User: What is the target?

Expert: It is 65-kDa microtubule-associated protein 5 from flowering plants (Mesangiospermae), possibly just one domain of it.

User: Here are the sequences.

Target: MKELVFKRQNELEEIYRGVHMDVNSDAARQLLINLIESGDVDLSNLLSSMDDEITKAKQEALSRKDILDKVEKWKHASEEEKWLDDYEKVNLI

Starting binder, a 113-residue nanobody: DVQLVESGGGLVQPGGSLRLSCAASESISSIKFLAWYRQGPGEQRELVAVITSGRVTVYADSVKGRFTISRDNAKNMVYLLMSNLRPEDTAVYYCNRLFSPPWGQGTQVTVSS

A model of the two together, with the target as the first chain:
């Protein structure tokens, strides 16, 4: 029961460490234990929410790197497209 | 993606009360777990309180009985009512979905005589 939650928490912590967004692991795990032991939380909903956040975390980590890469490529491509566009205007006739 | 902006921080005396607010850019009604985090001087951010879509609440032991998390889905707001504040509650407070690190600037709470 708690093992399934902590496995997902480990994955989240690893992803967020990779983008320098660490959160205190001991505090998070203690509060997750309190949430599970409350008996009022559906474990299936908790695991599903964690899986959704893992998917989002992977996308956010890729997007931060991918956005920076695309901005650099866009700058180079925009300069190239502008040169090609200016060339075509000059040589239309 | 939803943005959450914290407000309501300030300077209070020990034993005082303060209500923090968190305004969401989009509907929060479908968000199953919302949370407050805090980061004290020289410390890592820590999870302080959670509220579910069913309004079940859970708290860190250090704030249990003193803090109350609530949500207003109609207004897209999350609140943290802090009572009987102590100097160790001094921190920047953040609001976000549970399991997501706080991305925002937070709101500073300082408890000092």
């Amino acid at each position: 029961m708690k093992e399934l939650v902590f496995k997902r928490q480990n994955e989240l912590e690893e992803i967020y460490r990779g983008v320098h967004m660490d959160v205190n692991s001991d505090a998070a795990r203690q509060l997750l234990i309190n949430l599970i032991e409350s008996g009022d939380v559906d474990l299936s909903n908790l695991l599903s929410s964690m899986d959704d956040e893992i998917t989002k975390a992977k996308q956010e980590a890729l997007s931060r790197k991918d956005i920076l890469d695309k901005v650099e490529k866009w700058k180079h491509a925009s300069e190239e497209e502008k040169w090609l566009d200016d060339y075509e205007k000059v040589n239309l006739i | 993606d939803v943005q959450l902006v914290e407000s309501g921080g300030g300077l209070v005396q020990p034993g005082g009360s303060l209500r923090l607010s968190c305004a969401a850019s989009e509907s929060i009604s479908s968000i199953k777990f919302l949370a407050w985090y805090r980061q004290g001087p020289g410390e890592q951010r820590e999870l302080v309180a959670v509220i579910t879509s069913g309004r079940v609440t859970v708290y860190a032991d250090s704030v249990k009985g003193r803090f109350t998390i609530s949500r207003d889905n109609a207004k897209n707001m999350v609140y943290l009512l802090m009572s009987n504040l102590r100097p160790e509650d001094t921190a920047v407070y953040y609001c976000n979905r549970l399991f997501s690190p706080p991305w925002g600037q937070g709101t500073q709470v300082t408890v000092s005589s």

What does the site look like?

Expert: It is mostly helical. Hydrophobic target residues such as Leu12, Tyr16, Leu32, Leu35, Leu46 and Met50 are joined by acidic Glu53 and Glu60, while loops contribute Met21 through Asn24, Asp40 and Val41. Numbering is sequential along each chain, not by an antibody scheme. All structures and binding effects here are predicted by computer, not measured at the bench. Each trial modifies the incumbent, the best design so far, and is compared with it.

User: The first trial is V58M, in CDR2. How does it fare?

Expert: It scores below the starting design. Binder Val58 rests against target Leu31, Asn34 and Leu35, and methionine meets the same residues, so the contacts don't explain the drop. A compact, branched side chain may suit this helix surface better than a flexible one.

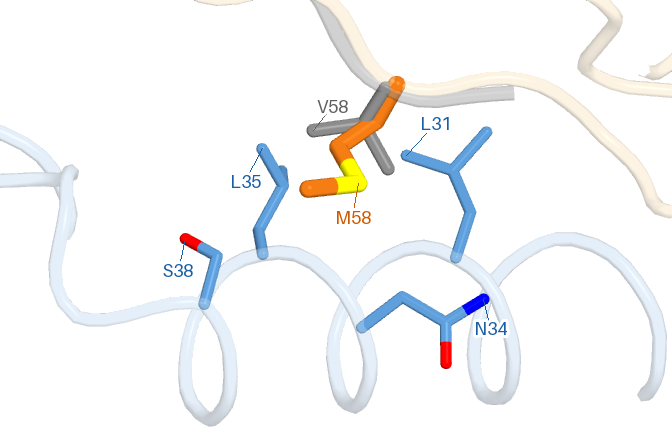
V58M beside target Leu31, Asn34 and Leu35, with the old side chain gray, the new one orange and target residues blue. Throughout, dashed lines are the polar contacts of just the one model drawn; the text counts only contacts that most of the models share.

User: What about F99L, in CDR3?

Expert: Predicted affinity decreases. Binder Phe99 nestles among target Leu12, Leu32, Leu46, Met50 and Glu53, whereas the leucine variant cannot be placed reliably. Leucine is hydrophobic too, but probably too small to span that patch.

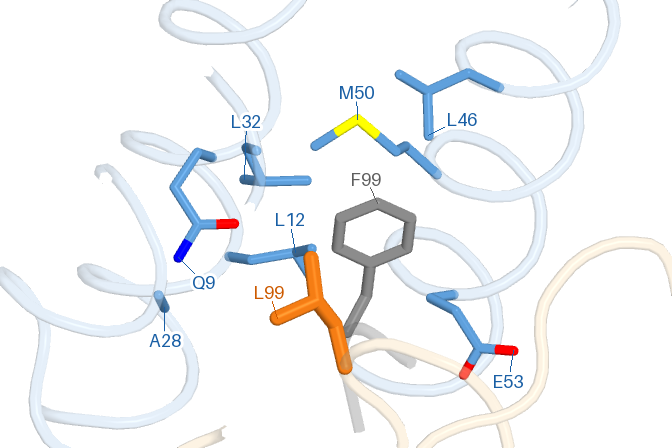
F99L with target Leu12, Leu32, Leu46 and Met50.

User: And F33W in CDR1, together with P102I in CDR3?

Expert: The modelled interface deteriorates sharply. Binder Phe33 lies against target Leu35, Val41, Asn45, Leu46 and Ser49, while Pro102 only grazes target Met21. The variant's binding geometry is uncertain. Tryptophan may be too bulky, but either substitution could be responsible.

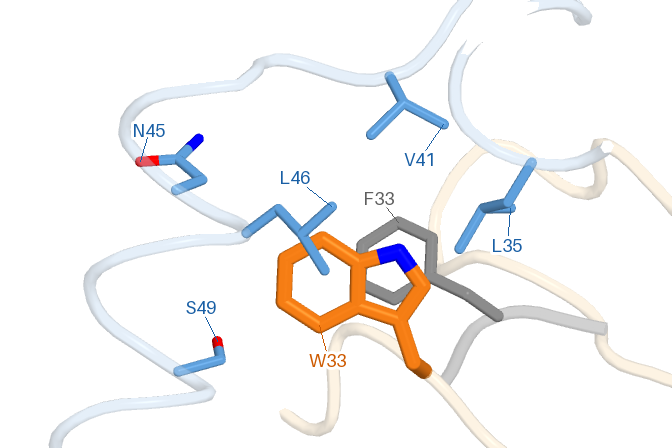
F33W with target Leu35, Val41, Asn45, Leu46 and Ser49.

User: What does K32N do in CDR1?

Expert: Predicted affinity is essentially unchanged, and the starting design stays. Lysine and asparagine both just brush target Asn45 and Ser49, so the positive charge seems to contribute little here.

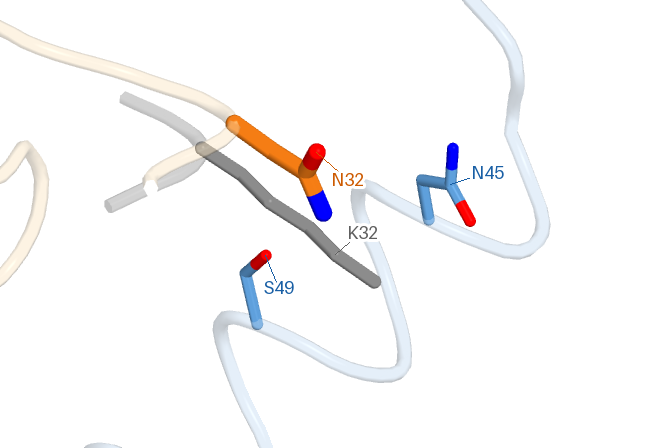
K32N near target Asn45 and Ser49.

User: How about F99M?

Expert: It underperforms in silico. Methionine keeps target Leu12, reaches Ala28 and forms a backbone hydrogen bond to Tyr16, but gives up Leu32, Leu46, Met50 and Glu53. Binder Ser100 gains a hydrogen bond to target Glu53, among other shifts, without making up the difference. As with leucine, a broad ring appears hard to replace.

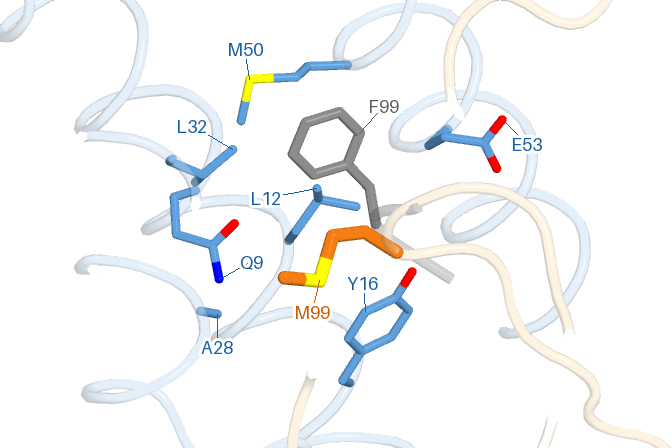
F99M with target Leu12, Tyr16, Ala28, Leu32 and Met50.

User: Next is F33I, with L98S in CDR3.

Expert: That pair scores far below the incumbent. Isoleucine removes the ring that lies against target Leu35 and Leu46, and serine replaces a leucine that only skims target Leu35 and Glu53. No dependable binding arrangement emerges. Losing nonpolar surface could explain it, though the two effects cannot be separated.

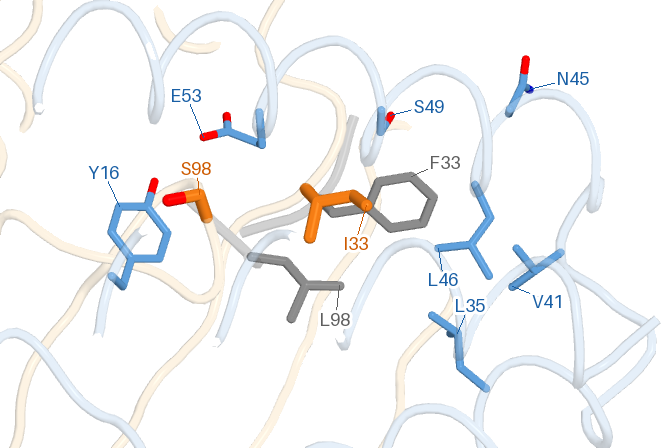
F33I and L98S, with the variant laid onto the earlier design's pose, near target Leu35, Leu46 and Glu53.

User: What happens with V58P and F99Y?

Expert: Predicted affinity decreases steeply. The contacts of binder Val58 and Phe99 give way to an unresolved pose. Proline could distort the strand carrying position 58, and tyrosine could push a hydroxyl into the oily patch around target Leu12 and Met50. Neither is tested alone.

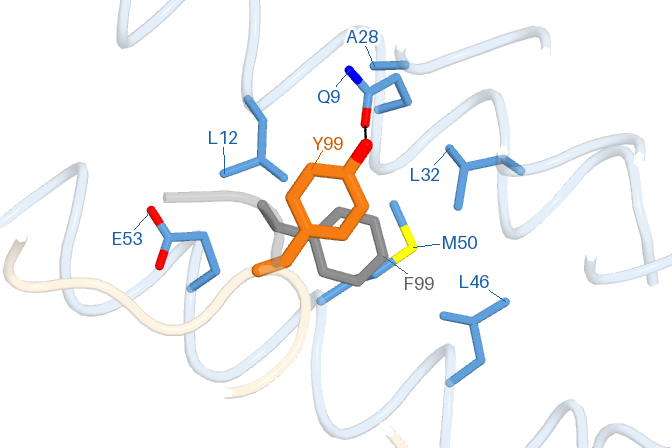
F99Y with target Leu12, Leu32, Leu46 and Met50.

User: And V56L in CDR2, with R97I in CDR3?

Expert: The modelled interface deteriorates. Binder Leu56 keeps valine's contact with target Asp40 and adds Ser38. Binder Ile97, however, hardly reaches target Glu53, with which arginine forms a salt bridge. Losing that bridge is a plausible cause, even though the change also removes a positive charge near target Lys56, but the leucine may share the blame.

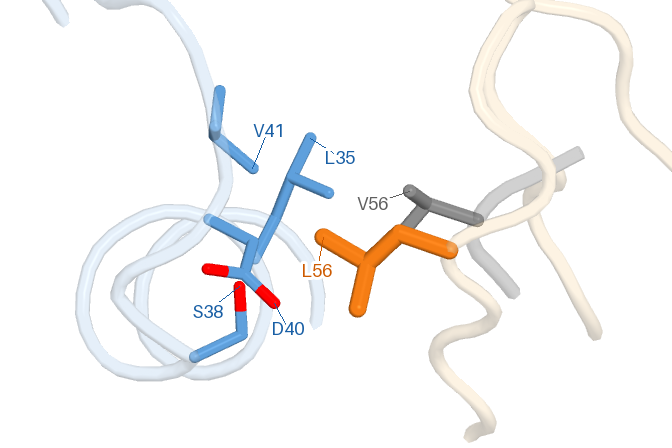
V56L with target Ser38, Asp40 and Val41.

User: What does P101I do in CDR3?

Expert: It outperforms the starting design in silico and becomes the incumbent. Proline touches target Tyr16 and Met21; isoleucine keeps both and extends to Ala57 and Glu60, probably filling the space more completely. The binder's framework shifts too: Tyr37 leaves target Val23, Gln44 meets target Asp22 and Val23, and Arg45 gains a backbone hydrogen bond with Asp22.

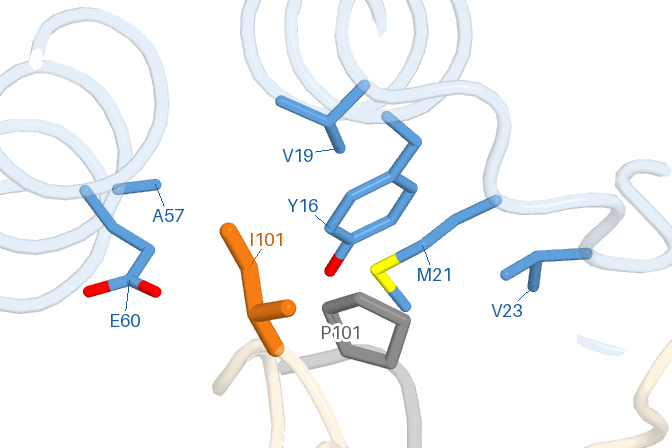
P101I with target Tyr16, Met21, Ala57 and Glu60.

User: With Ile101 in place, how do F33L and F99S fare?

Expert: They score far below the incumbent. Both binder rings disappear at once, one from target Leu35 and Leu46, the other from the patch around Leu12 and Met50, and the model finds no convincing placement. Much hydrophobic contact is presumably lost, in unknown shares.

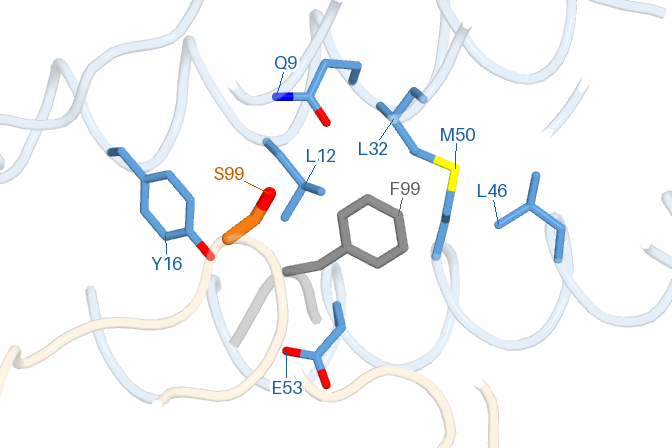
F99S with target Leu12, Leu32, Leu46 and Met50.

User: What about T52I in CDR2, with I101K?

Expert: There is a large decrease in predicted affinity. Binder Thr52 makes only glancing contact with target Leu35 and Val41, while Ile101 sits against Tyr16, Met21, Ala57 and Glu60. The variant has no trustworthy pose. A charge in those largely nonpolar surroundings may be costly despite Glu60, but T52I could also contribute.

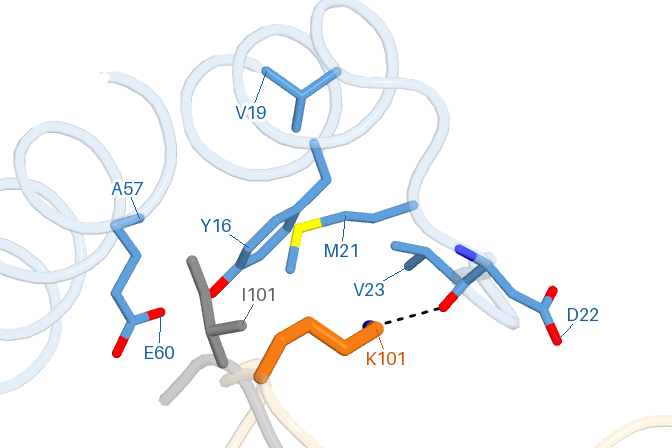
I101K with target Tyr16, Met21, Ala57 and Glu60.

User: And I101F?

Expert: The variant underperforms in silico. Phenylalanine retains target Tyr16 and Met21 but loses Ala57 and Glu60. Hydrophobicity alone seems insufficient: a flat ring apparently fits less well than a branched aliphatic chain.

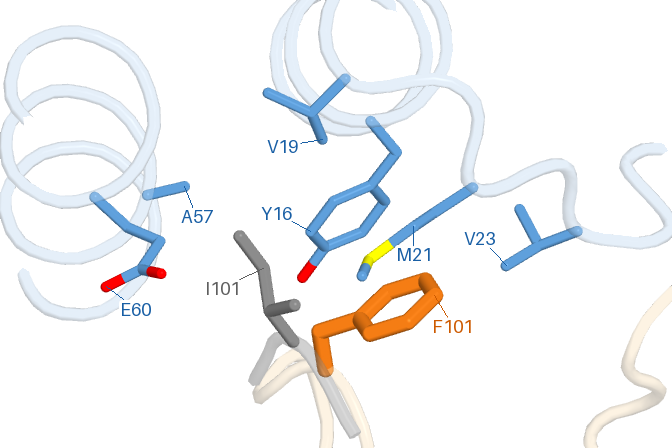
I101F with target Tyr16, Met21, Ala57 and Glu60.

User: How does K32Y do with S100H, in CDR3?

Expert: The modelled interface deteriorates. In this incumbent, binder Lys32 hydrogen-bonds to target Asn45; tyrosine keeps the contact without the bond. Binder His100 bonds to target Glu53, which serine scarcely reaches, but binder Arg97 loses its salt bridge there. Binder Phe33 also leaves target Asn45, and Pro102 leaves target Met21. Histidine may compete with arginine, though its effect isn't isolated.

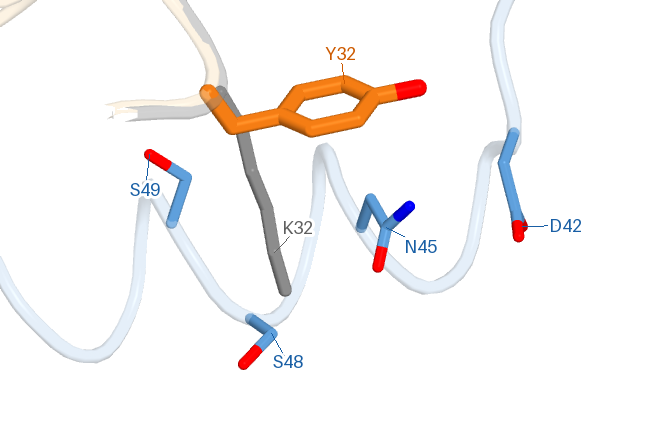
K32Y with target Asp42, Asn45, Ser48 and Ser49.

User: What about F33A by itself?

Expert: Predicted affinity decreases dramatically. Alanine keeps no consistent hold on the target, forfeiting the ring's contacts with Leu35, Val41, Asn45, Leu46 and Ser49, and binder Lys32 loses its hydrogen bond to Asn45. Because this substitution comes alone, it points directly to position 33 as an anchor.

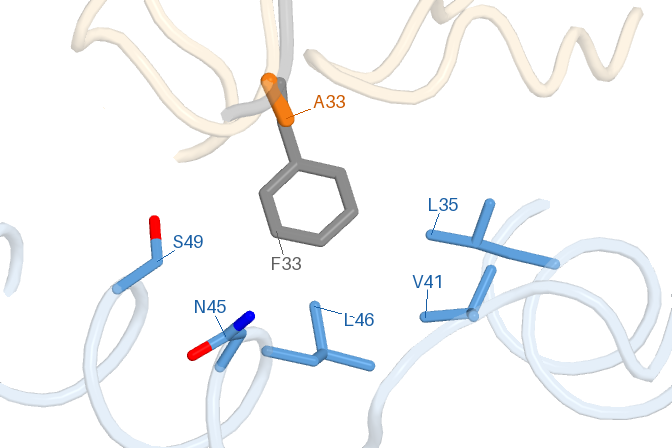
F33A with target Leu35, Val41, Asn45, Leu46 and Ser49.

User: Next come L98M and S100A.

Expert: The modelled interface improves, and both substitutions join the incumbent. Binder Met98 settles against target Leu32 and Leu35, where leucine makes only marginal contact with Leu35 and Glu53. Ala100, like serine, stays at the fringe of target Tyr16 and Glu53. Binder Ile101 trades target Glu60 for Val19, Pro102 gains target Val23, and Trp103 hydrogen-bonds to Glu60, although some other contacts lapse. Methionine's longer reach is a reasonable explanation, but the credit belongs to the pair.

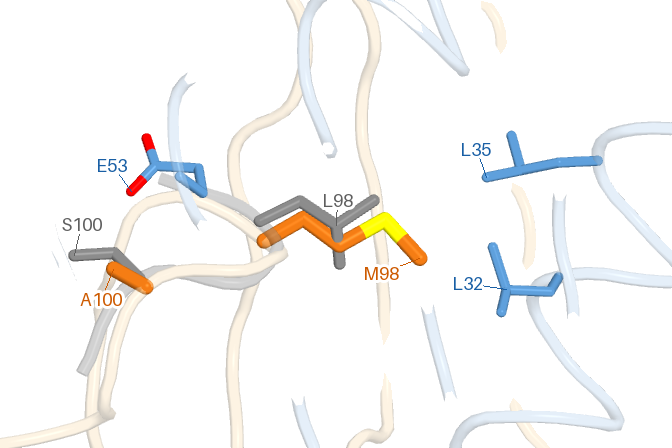
L98M and S100A with target Leu32, Leu35 and Glu53.

User: What does V58I do?

Expert: It scores about level with the incumbent, so valine stays. Isoleucine meets the same target Leu31, Asn34 and Leu35. Taken with the methionine result, this suggests that the position prefers branching near the backbone and gains nothing from an extra carbon.

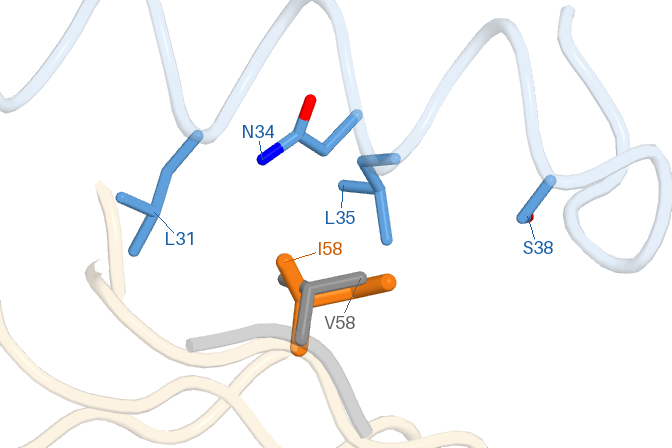
V58I with target Leu31, Asn34 and Leu35.

User: And F33Y with V56T?

Expert: Predicted affinity increases, and both are carried forward. Binder Tyr33 preserves the ring's contacts with target Leu35, Leu46 and Ser49, though not Val41. Thr56 is shaped like valine but adds a hydroxyl, which hydrogen-bonds to target Asp40. Binder Ala100 also gains a backbone hydrogen bond to target Tyr16. Giving the aspartate a polar partner plausibly helps, but neither substitution is tested separately.

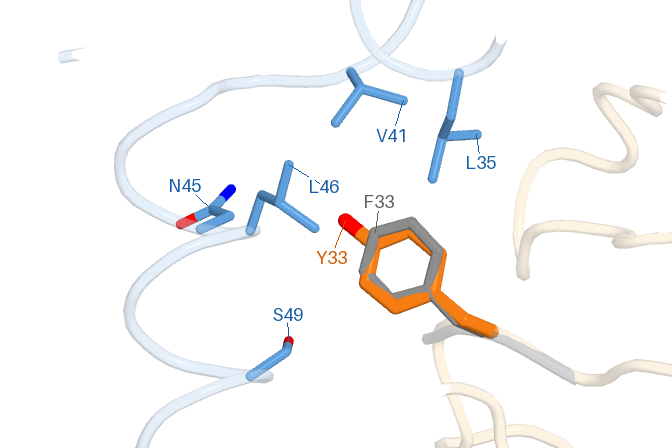
F33Y with target Leu35, Val41, Leu46 and Ser49.

User: How does I101E fare?

Expert: It underperforms by a wide margin in silico. Isoleucine now contacts target Ile15, Tyr16, Val19, Met21 and Ala57, and glutamate keeps only Tyr16. Binder Gln44 also loses its hydrogen bond to target Asp22. A carboxylate is probably a poor match for this hydrophobic cluster, especially with target Glu60 nearby.

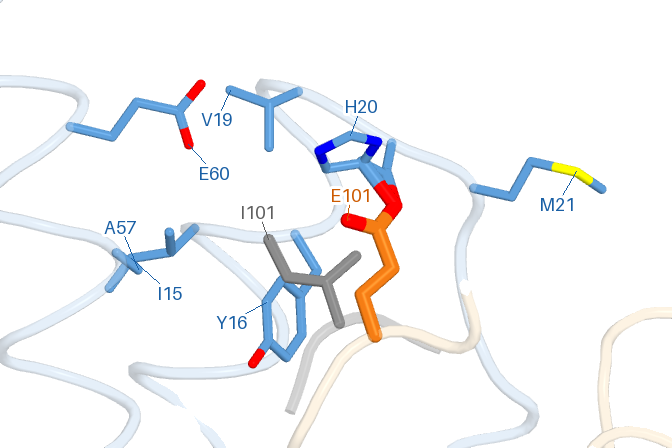
I101E with target Ile15, Tyr16, Val19, Met21, Ala57 and Glu60.

User: And P102L?

Expert: It scores below the incumbent. Binder Pro102 lies against target Tyr16, Met21 and Val23, whereas leucine only brushes Glu60 and Arg64. Binder Ala100 loses its backbone bond to Tyr16, Ile101 swaps target Ile15 for Glu60, and Trp103 leaves target Val19. Proline's rigidity may hold this end of CDR3 in a useful shape.

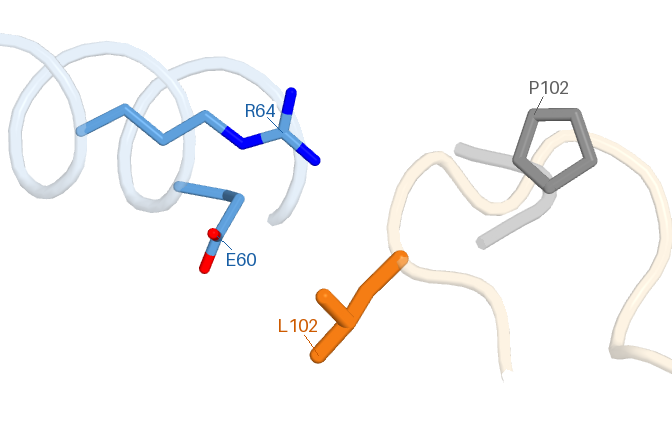
P102L, with the old binder laid onto the new pose, near target Glu60 and Arg64.

User: Which design is best overall?

Expert: The one carrying F33Y, V56T, L98M, S100A and P101I. It scores far above the starting design, and its interface is predicted with confidence.

Final sequence: DVQLVESGGGLVQPGGSLRLSCAASESISSIKYLAWYRQGPGEQRELVAVITSGRTTVYADSVKGRFTISRDNAKNMVYLLMSNLRPEDTAVYYCNRMFAIPWGQGTQVTVSS

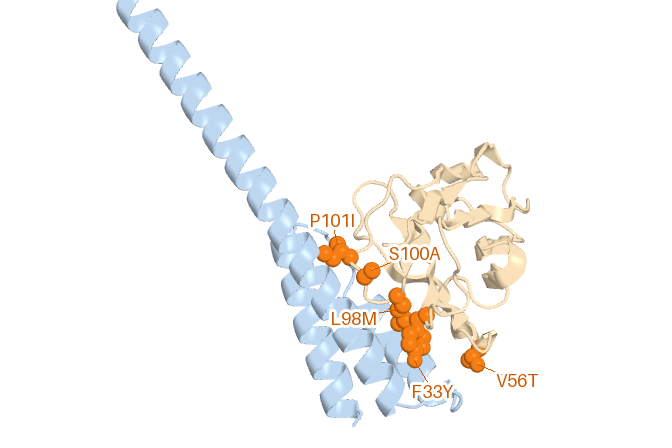
The whole final complex, with the target pale blue, the binder pale orange and side chains that differ from the start as orange spheres.

User: So what does this target want from a binder?

Expert: The predictions favor two aromatic anchors: phenylalanine at binder position 99, among target Leu12, Leu32, Leu46 and Met50, and tyrosine or phenylalanine at 33, against target Leu35 and Leu46. They also favor isoleucine at 101 for the cluster around target Tyr16 and Met21, proline at 102, and valine or isoleucine at 58. Met98 with Ala100, and Thr56 with Tyr33, are supported as pairs.

Around that core, the best model keeps polar partners for the target's acids: binder Thr56 for Asp40, Arg97 for Glu53, Gln44 for Asp22 and Trp103 for Glu60. Binder Arg45 adds backbone hydrogen bonds to target Asp22 and Asn24.

The predictions argue against stripping the ring from 33 or 99, putting a charge or phenylalanine at 101, using methionine at 58, or replacing Pro102. Combinations that lose the salt bridge to target Glu53 also fare poorly, so a new contact is worth weighing against whatever it displaces.